The starting design is an 80-residue, three-helix minibinder that sits against a glyoxalase/fosfomycin resistance/dioxygenase domain-containing protein.

Target: MDFSFIAGFGPIGTVDSTSHDFWAGALGIPFEEAAPRYFHTEEVAGARAFAIWPLDQAAEATFGTPEWPADRPVPQAWIEFDVASPEAVAPAVEELRAKGLEILVEAHEEPWGQTTSRLQSPEGLLVGVSHTPWMHEPG

Starting design: NSDASIYNPIAKMVMFIKRVLRMGPESRRKLRPSVIKGLENAIPILKEAAEKVKDPKIKKLIEKLIKEHGEALAKYRAAQ

The predicted pose of the binder on its target:
């Protein structure tokens, strides 16, 4: 599989005031609160988006429940890699499965037009392989 | 109980509409079909979320998003 770019990166956690004070305060990252406790910016280079993702929202996105499964490593960060087309996401997932990796979320189209899939890295990171159409526009 | 099933889609739809509103003319033309599809898919989800959410501040956020998506959809449908 070929990755076009890092679509998103950031910490996962409870997103309490201490966490927000670190990322937004001490580091000065210019977030907008896109949903309750979800802080997002597209103004930091290196990834298309940087976002603080609440663990309950990440669990909902991954397992359909707000509780992260007790028998799996709790992720401290997420990273999303975009492929060149929505049709390339499913073959990429099958390549990872063929290598013996567990797929947590099969390739599917989200209502907002992103095609997403998810797995967990050996470090416990929540990893996405995706296609985000509006991020592939010229410059 | 957690509203995470509502909040995660909302976060993504906020990111989506912000990108749509910042697109340049060439990107608007090139991505028009996917933008229209995204706007059409998002509106009923936001409307359902507005009916389910208990927090009045979040309900106002969702109502604002519904308006923004609807206005963008009308503009994209009217353009060639």

The binder's first helix supplies most of the interface, lying across target Y38, H40 and W53 and against target W112 and W134. Helix 2 reaches the target loop around P111, and helix 3 touches only target P36. Every structure and binding effect described here is computed, not measured. Each variant is compared with the parent sequence, meaning the best design so far.

## S5→L and L31→Q

Binder S5, in helix 1, rests against target E60, while binder L31, in helix 2, lies on target W134. With both mutated, predicted binding is much weaker. The variant has no reliable pose to inspect. A polar glutamine may be a poor partner for the tryptophan, but either mutation could be responsible.

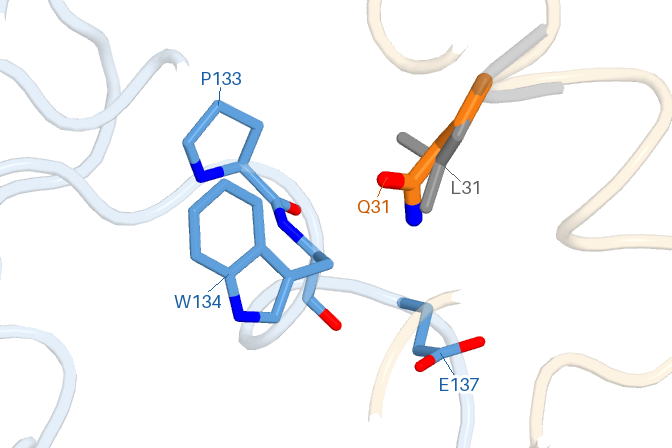
L31→Q overlaid on the parent's pose near target P133, W134 and E137, with the old side chain gray, the new one orange and target residues blue. These views use one predicted model apiece and draw its polar contacts as dashes; the text follows the consensus of the predictions, so the two can differ.

## S5→D and A42→E

Acids replace binder S5, beside target E60, and binder A42 in helix 2, which grazes target P111. The pair is predicted to be harmful. The binder cannot be placed with confidence, so repulsion between its D5 and target E60 is only one possible cause.

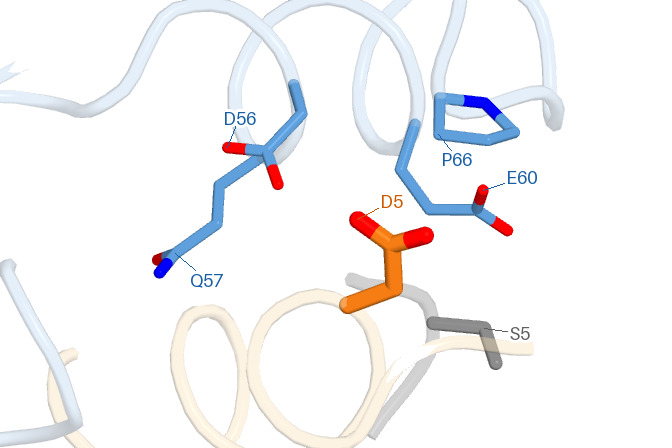
S5→D overlaid on the parent's pose near target D56, Q57, E60 and P66.

## A4→L

Early in helix 1, binder A4 nestles against target D56, Q57 and E60. Leucine here is expected to hurt binding. No dependable pose emerges, but a larger hydrophobic group plausibly fits this polar patch poorly.

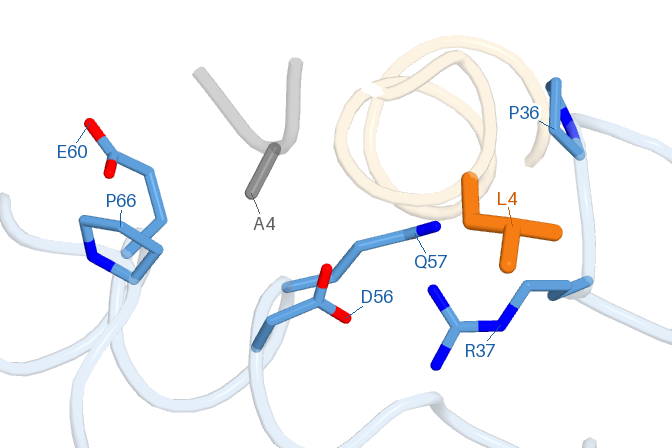
A4→L overlaid on the parent's pose near target D56, Q57 and E60.

## K18→H

Binder K18, in helix 1, forms a salt bridge with target E32. With histidine, predicted binding is essentially unchanged, and the parent sequence stays. The new side chain hydrogen-bonds to the same glutamate, suggesting that one polar contact can stand in for the other.

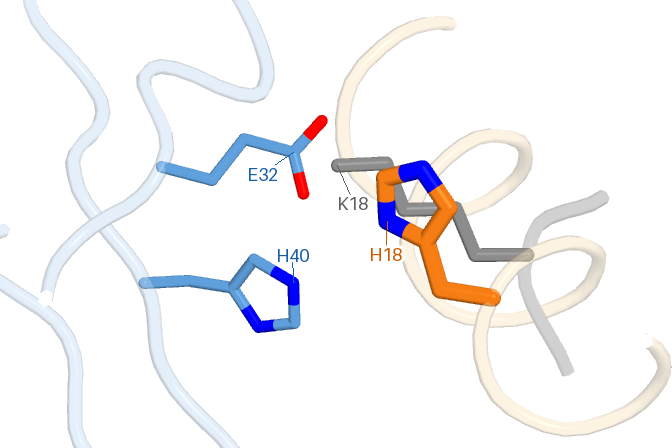
K18→H beside target E32 and H40.

## K12→Y

In helix 1, binder K12 leans on target W112, with its positive charge close to that of target R118. Tyrosine is predicted to be harmless but no better, and is not kept. Its ring contacts target W112, Q114 and W134, while binder R19 and S27 lose their polar links to target E137. These gains and losses may cancel.

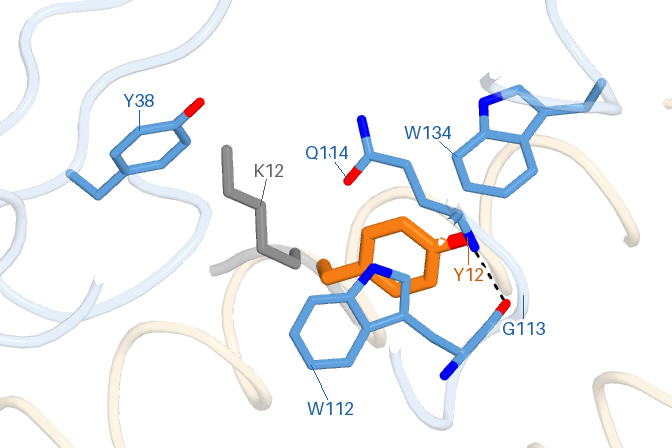
K12→Y among target Y38, W112, Q114 and W134.

## M15→I

Binder M15 extends from helix 1 onto target Y38 and H40. Predicted binding is greatly improved with isoleucine, which joins the parent sequence.

I15 keeps only the contact with target H40. Elsewhere, binder K12 gains a hydrogen bond to target Y38 and binder G24 a backbone bond to target G139, while polar links to target E137 and P111 disappear. The contacts do not clearly explain so large a gain. Perhaps the shorter, less flexible side chain lets the helix settle better.

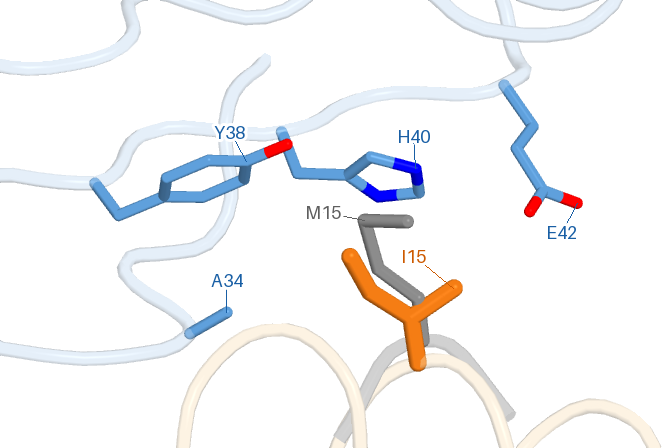
M15→I near target A34, Y38, H40 and E42.

## N8→Y

Binder N8, in helix 1, hydrogen-bonds to target W53 and touches target Q57. The mutation is computed to be favorable and is carried forward. Tyrosine lies against target Y38, W53, Q57, A61 and W112 and hydrogen-bonds to target R118. It probably fills this aromatic pocket more fully while still offering a polar tip.

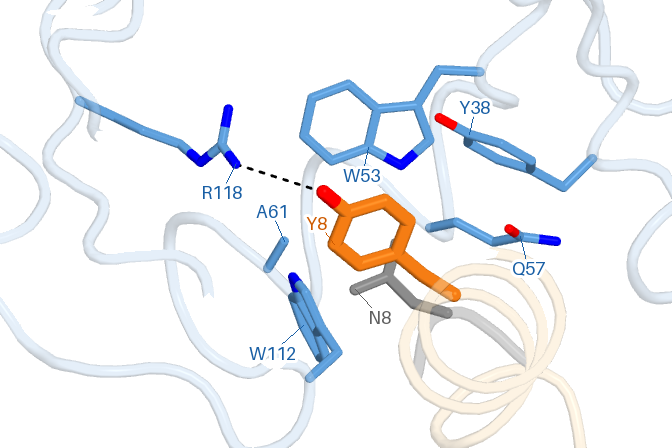
N8→Y among target Y38, W53, Q57, A61, W112 and R118.

## A11→W

One helical turn along, binder A11 sits against target A34, A35 and Y38. Tryptophan sharply reduces predicted binding. It reaches target W53 and hydrogen-bonds to target Q57, but binder Y8 loses contact with target Y38 and Q57. The two large rings seem to compete for the same space.

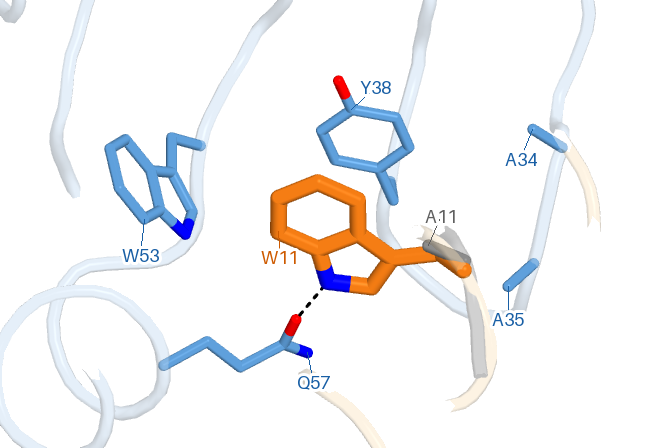
A11→W near target A34, A35, Y38, W53 and Q57.

## G38→K

Binder G38, in helix 2, only brushes target P111. Lysine is predicted to be very harmful. It touches target G113, but binder L31 comes away from target P133 and W134, and binder G24 loses its backbone bond. A long side chain here may lever helix 2 off the surface.

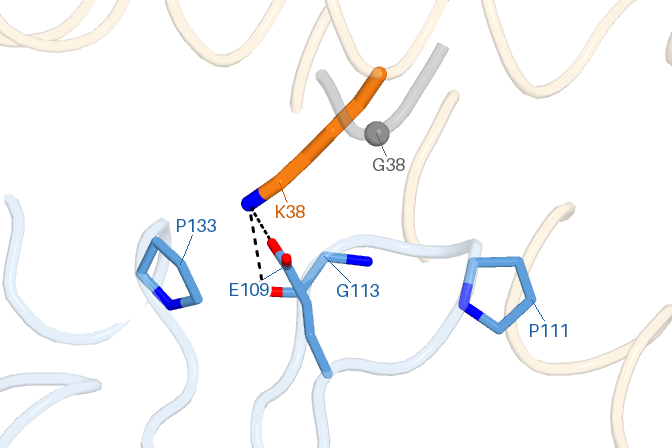
G38→K near target E109, P111, G113 and P133.

## Y8→L

Binder Y8 occupies the aromatic pocket and bonds to target R118. With leucine in its place, predicted binding is far weaker. Leucine retains contact with target Y38, W53 and A61 but loses Q57, W112 and R118, and binder F16 also parts from target W112. Hydrophobic contact alone appears insufficient here.

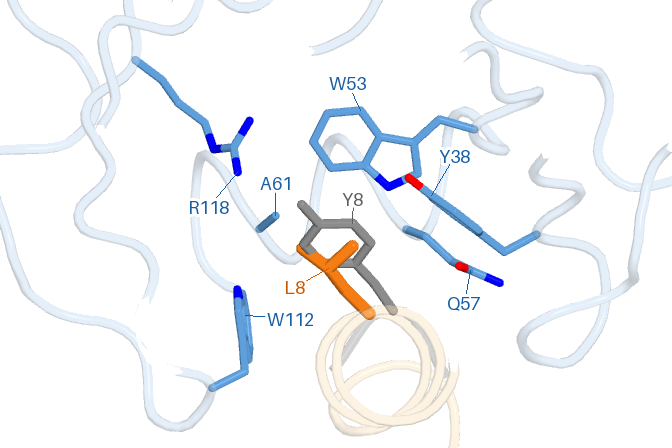
Y8→L among target Y38, W53, Q57, A61, W112 and R118.

## G38→A and A42→S

Both helix 2 positions face target P111, which binder G38 skims and binder A42 now rests on. Together the mutations are expected to help, and both enter the parent sequence.

Binder A38 lightly touches target P111, W112 and G113, binder S42 stays on the proline, and binder S27 and K30 gain contact with target E137. Alanine favors a helix more than glycine does and may steady this one without lysine's bulk, though neither mutation is tested alone.

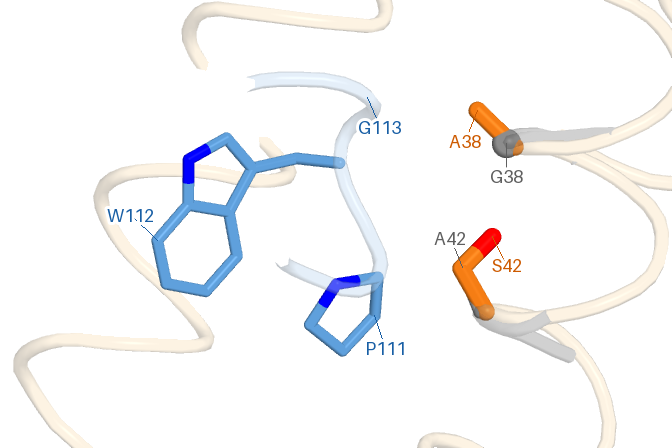
G38→A and A42→S beside target P111, W112 and G113.

## N41→D

In the current parent sequence, N41 of helix 2 has no consistent target contact. Aspartate leaves predicted binding about the same and is not adopted. It only grazes target P111, so the added charge probably has little to act on.

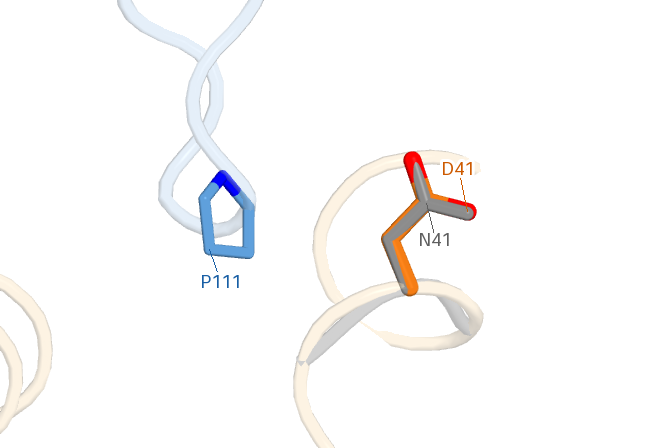
N41→D near target P111.

## K37→R

Binder K37, in helix 2, makes a salt bridge with target E109. The swap is computed to be neutral, so lysine stays. Arginine forms the same bridge, suggesting that either positive side chain will serve.

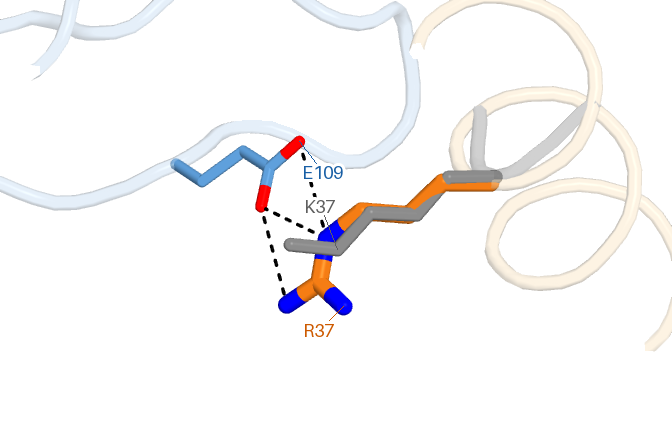
K37→R beside target E109.

## S34→T

From helix 2, binder S34 just reaches target P133. Threonine makes no clear difference to predicted binding and is not retained. It sits more fully against the proline, but the extra contact is apparently too small to matter.

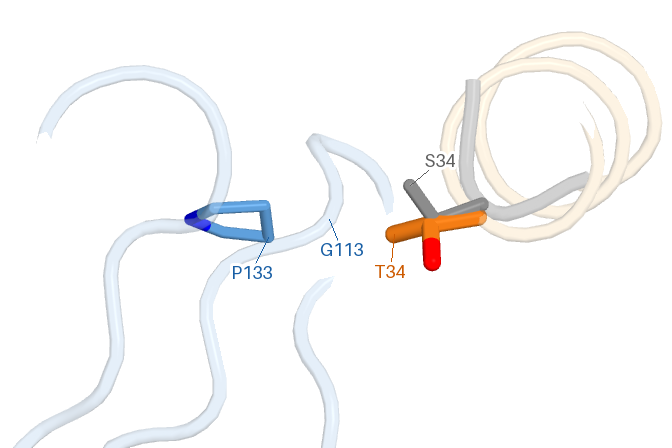
S34→T near target G113 and P133.

## Y8→E

This mutation puts an acid in place of binder Y8, whose ring spans the pocket around target Y38, W53 and W112. Predicted binding is roughly unchanged, and the parent sequence keeps tyrosine.

Glutamate hydrogen-bonds to target W53 and contacts target Q57, E60 and A61, while binder A4 gains contact with target D56 and Q57. Neither a ring nor the bond to target R118 therefore seems essential. Tyrosine and glutamate both reach target A61 and make a hydrogen bond, whereas asparagine and leucine each do only one, which may explain the pattern.

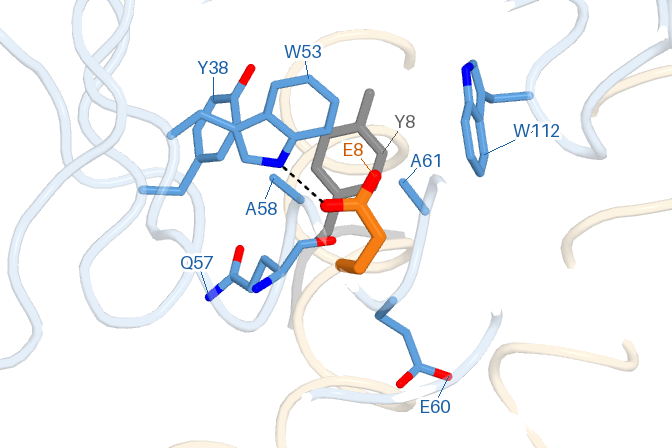
Y8→E among target Y38, W53, Q57, E60, A61 and W112.

## S5→K and L31→Y

Binder S5 still touches target E60, and binder L31 lies against target P133, W134 and E137. This pair of mutations is computed to be unfavorable. Both new residues keep those partners, and tyrosine adds hydrogen bonds to the target backbone at P133 and E137. However, binder S27 and K30 lose their hold on target E137. The larger ring may displace them, though the lysine could also contribute.

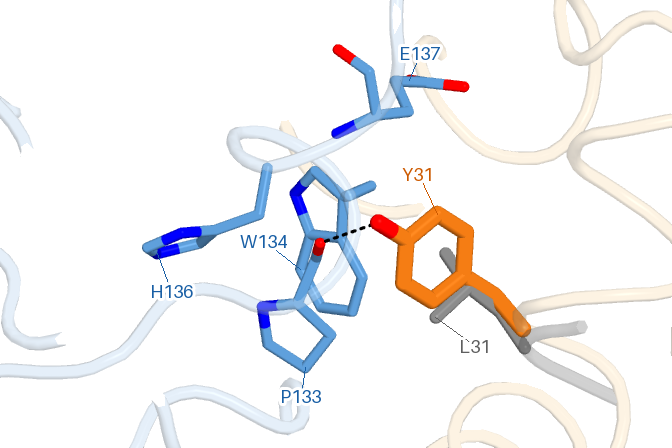
L31→Y near target P133, W134, H136 and E137.

## What this target wants

The best design carries N8→Y, M15→I, G38→A and A42→S. Its predicted binding is much stronger than the starting design's, and its interface is modelled with confidence.

Final design: NSDASIYYPIAKMVIFIKRVLRMGPESRRKLRPSVIKALENSIPILKEAAEKVKDPKIKKLIEKLIKEHGEALAKYRAAQ

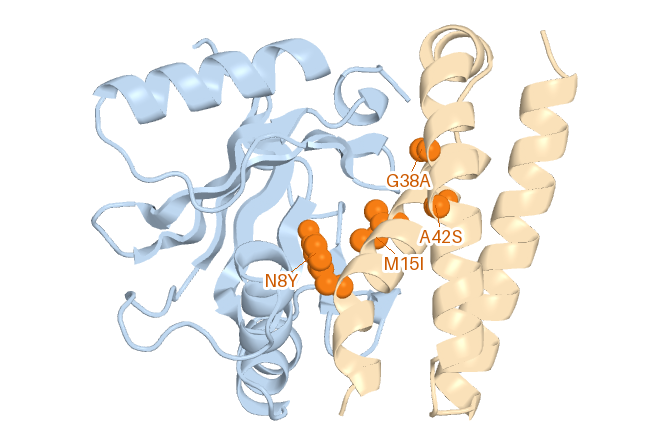
The final complex, with the target pale blue, the binder pale orange and the side chains that differ from the start as orange spheres.

The predictions favor an interface carried by binder helix 1. Position 8 does best with both reach and hydrogen bonding, as tyrosine or glutamate provides, and position 15 prefers isoleucine to methionine. Alanine suits positions 4 and 11. In the final model, binder F16 contacts target W112 and W134, while binder K18, R19, K30 and K37 pair with target E32, E42, E137 and E109, respectively. Histidine at 18 and arginine at 37 are tolerated.

On helix 2, the predictions favor small residues at 38 and 42, facing the target's P111 loop. Binder S5 and L31 are best left alone, although they were changed only in double mutants. The main things to avoid are bulk at binder positions 4, 11 and 38, and a purely hydrophobic leucine at 8. A larger side chain can gain contacts of its own yet weaken predicted binding as its neighbors lose theirs.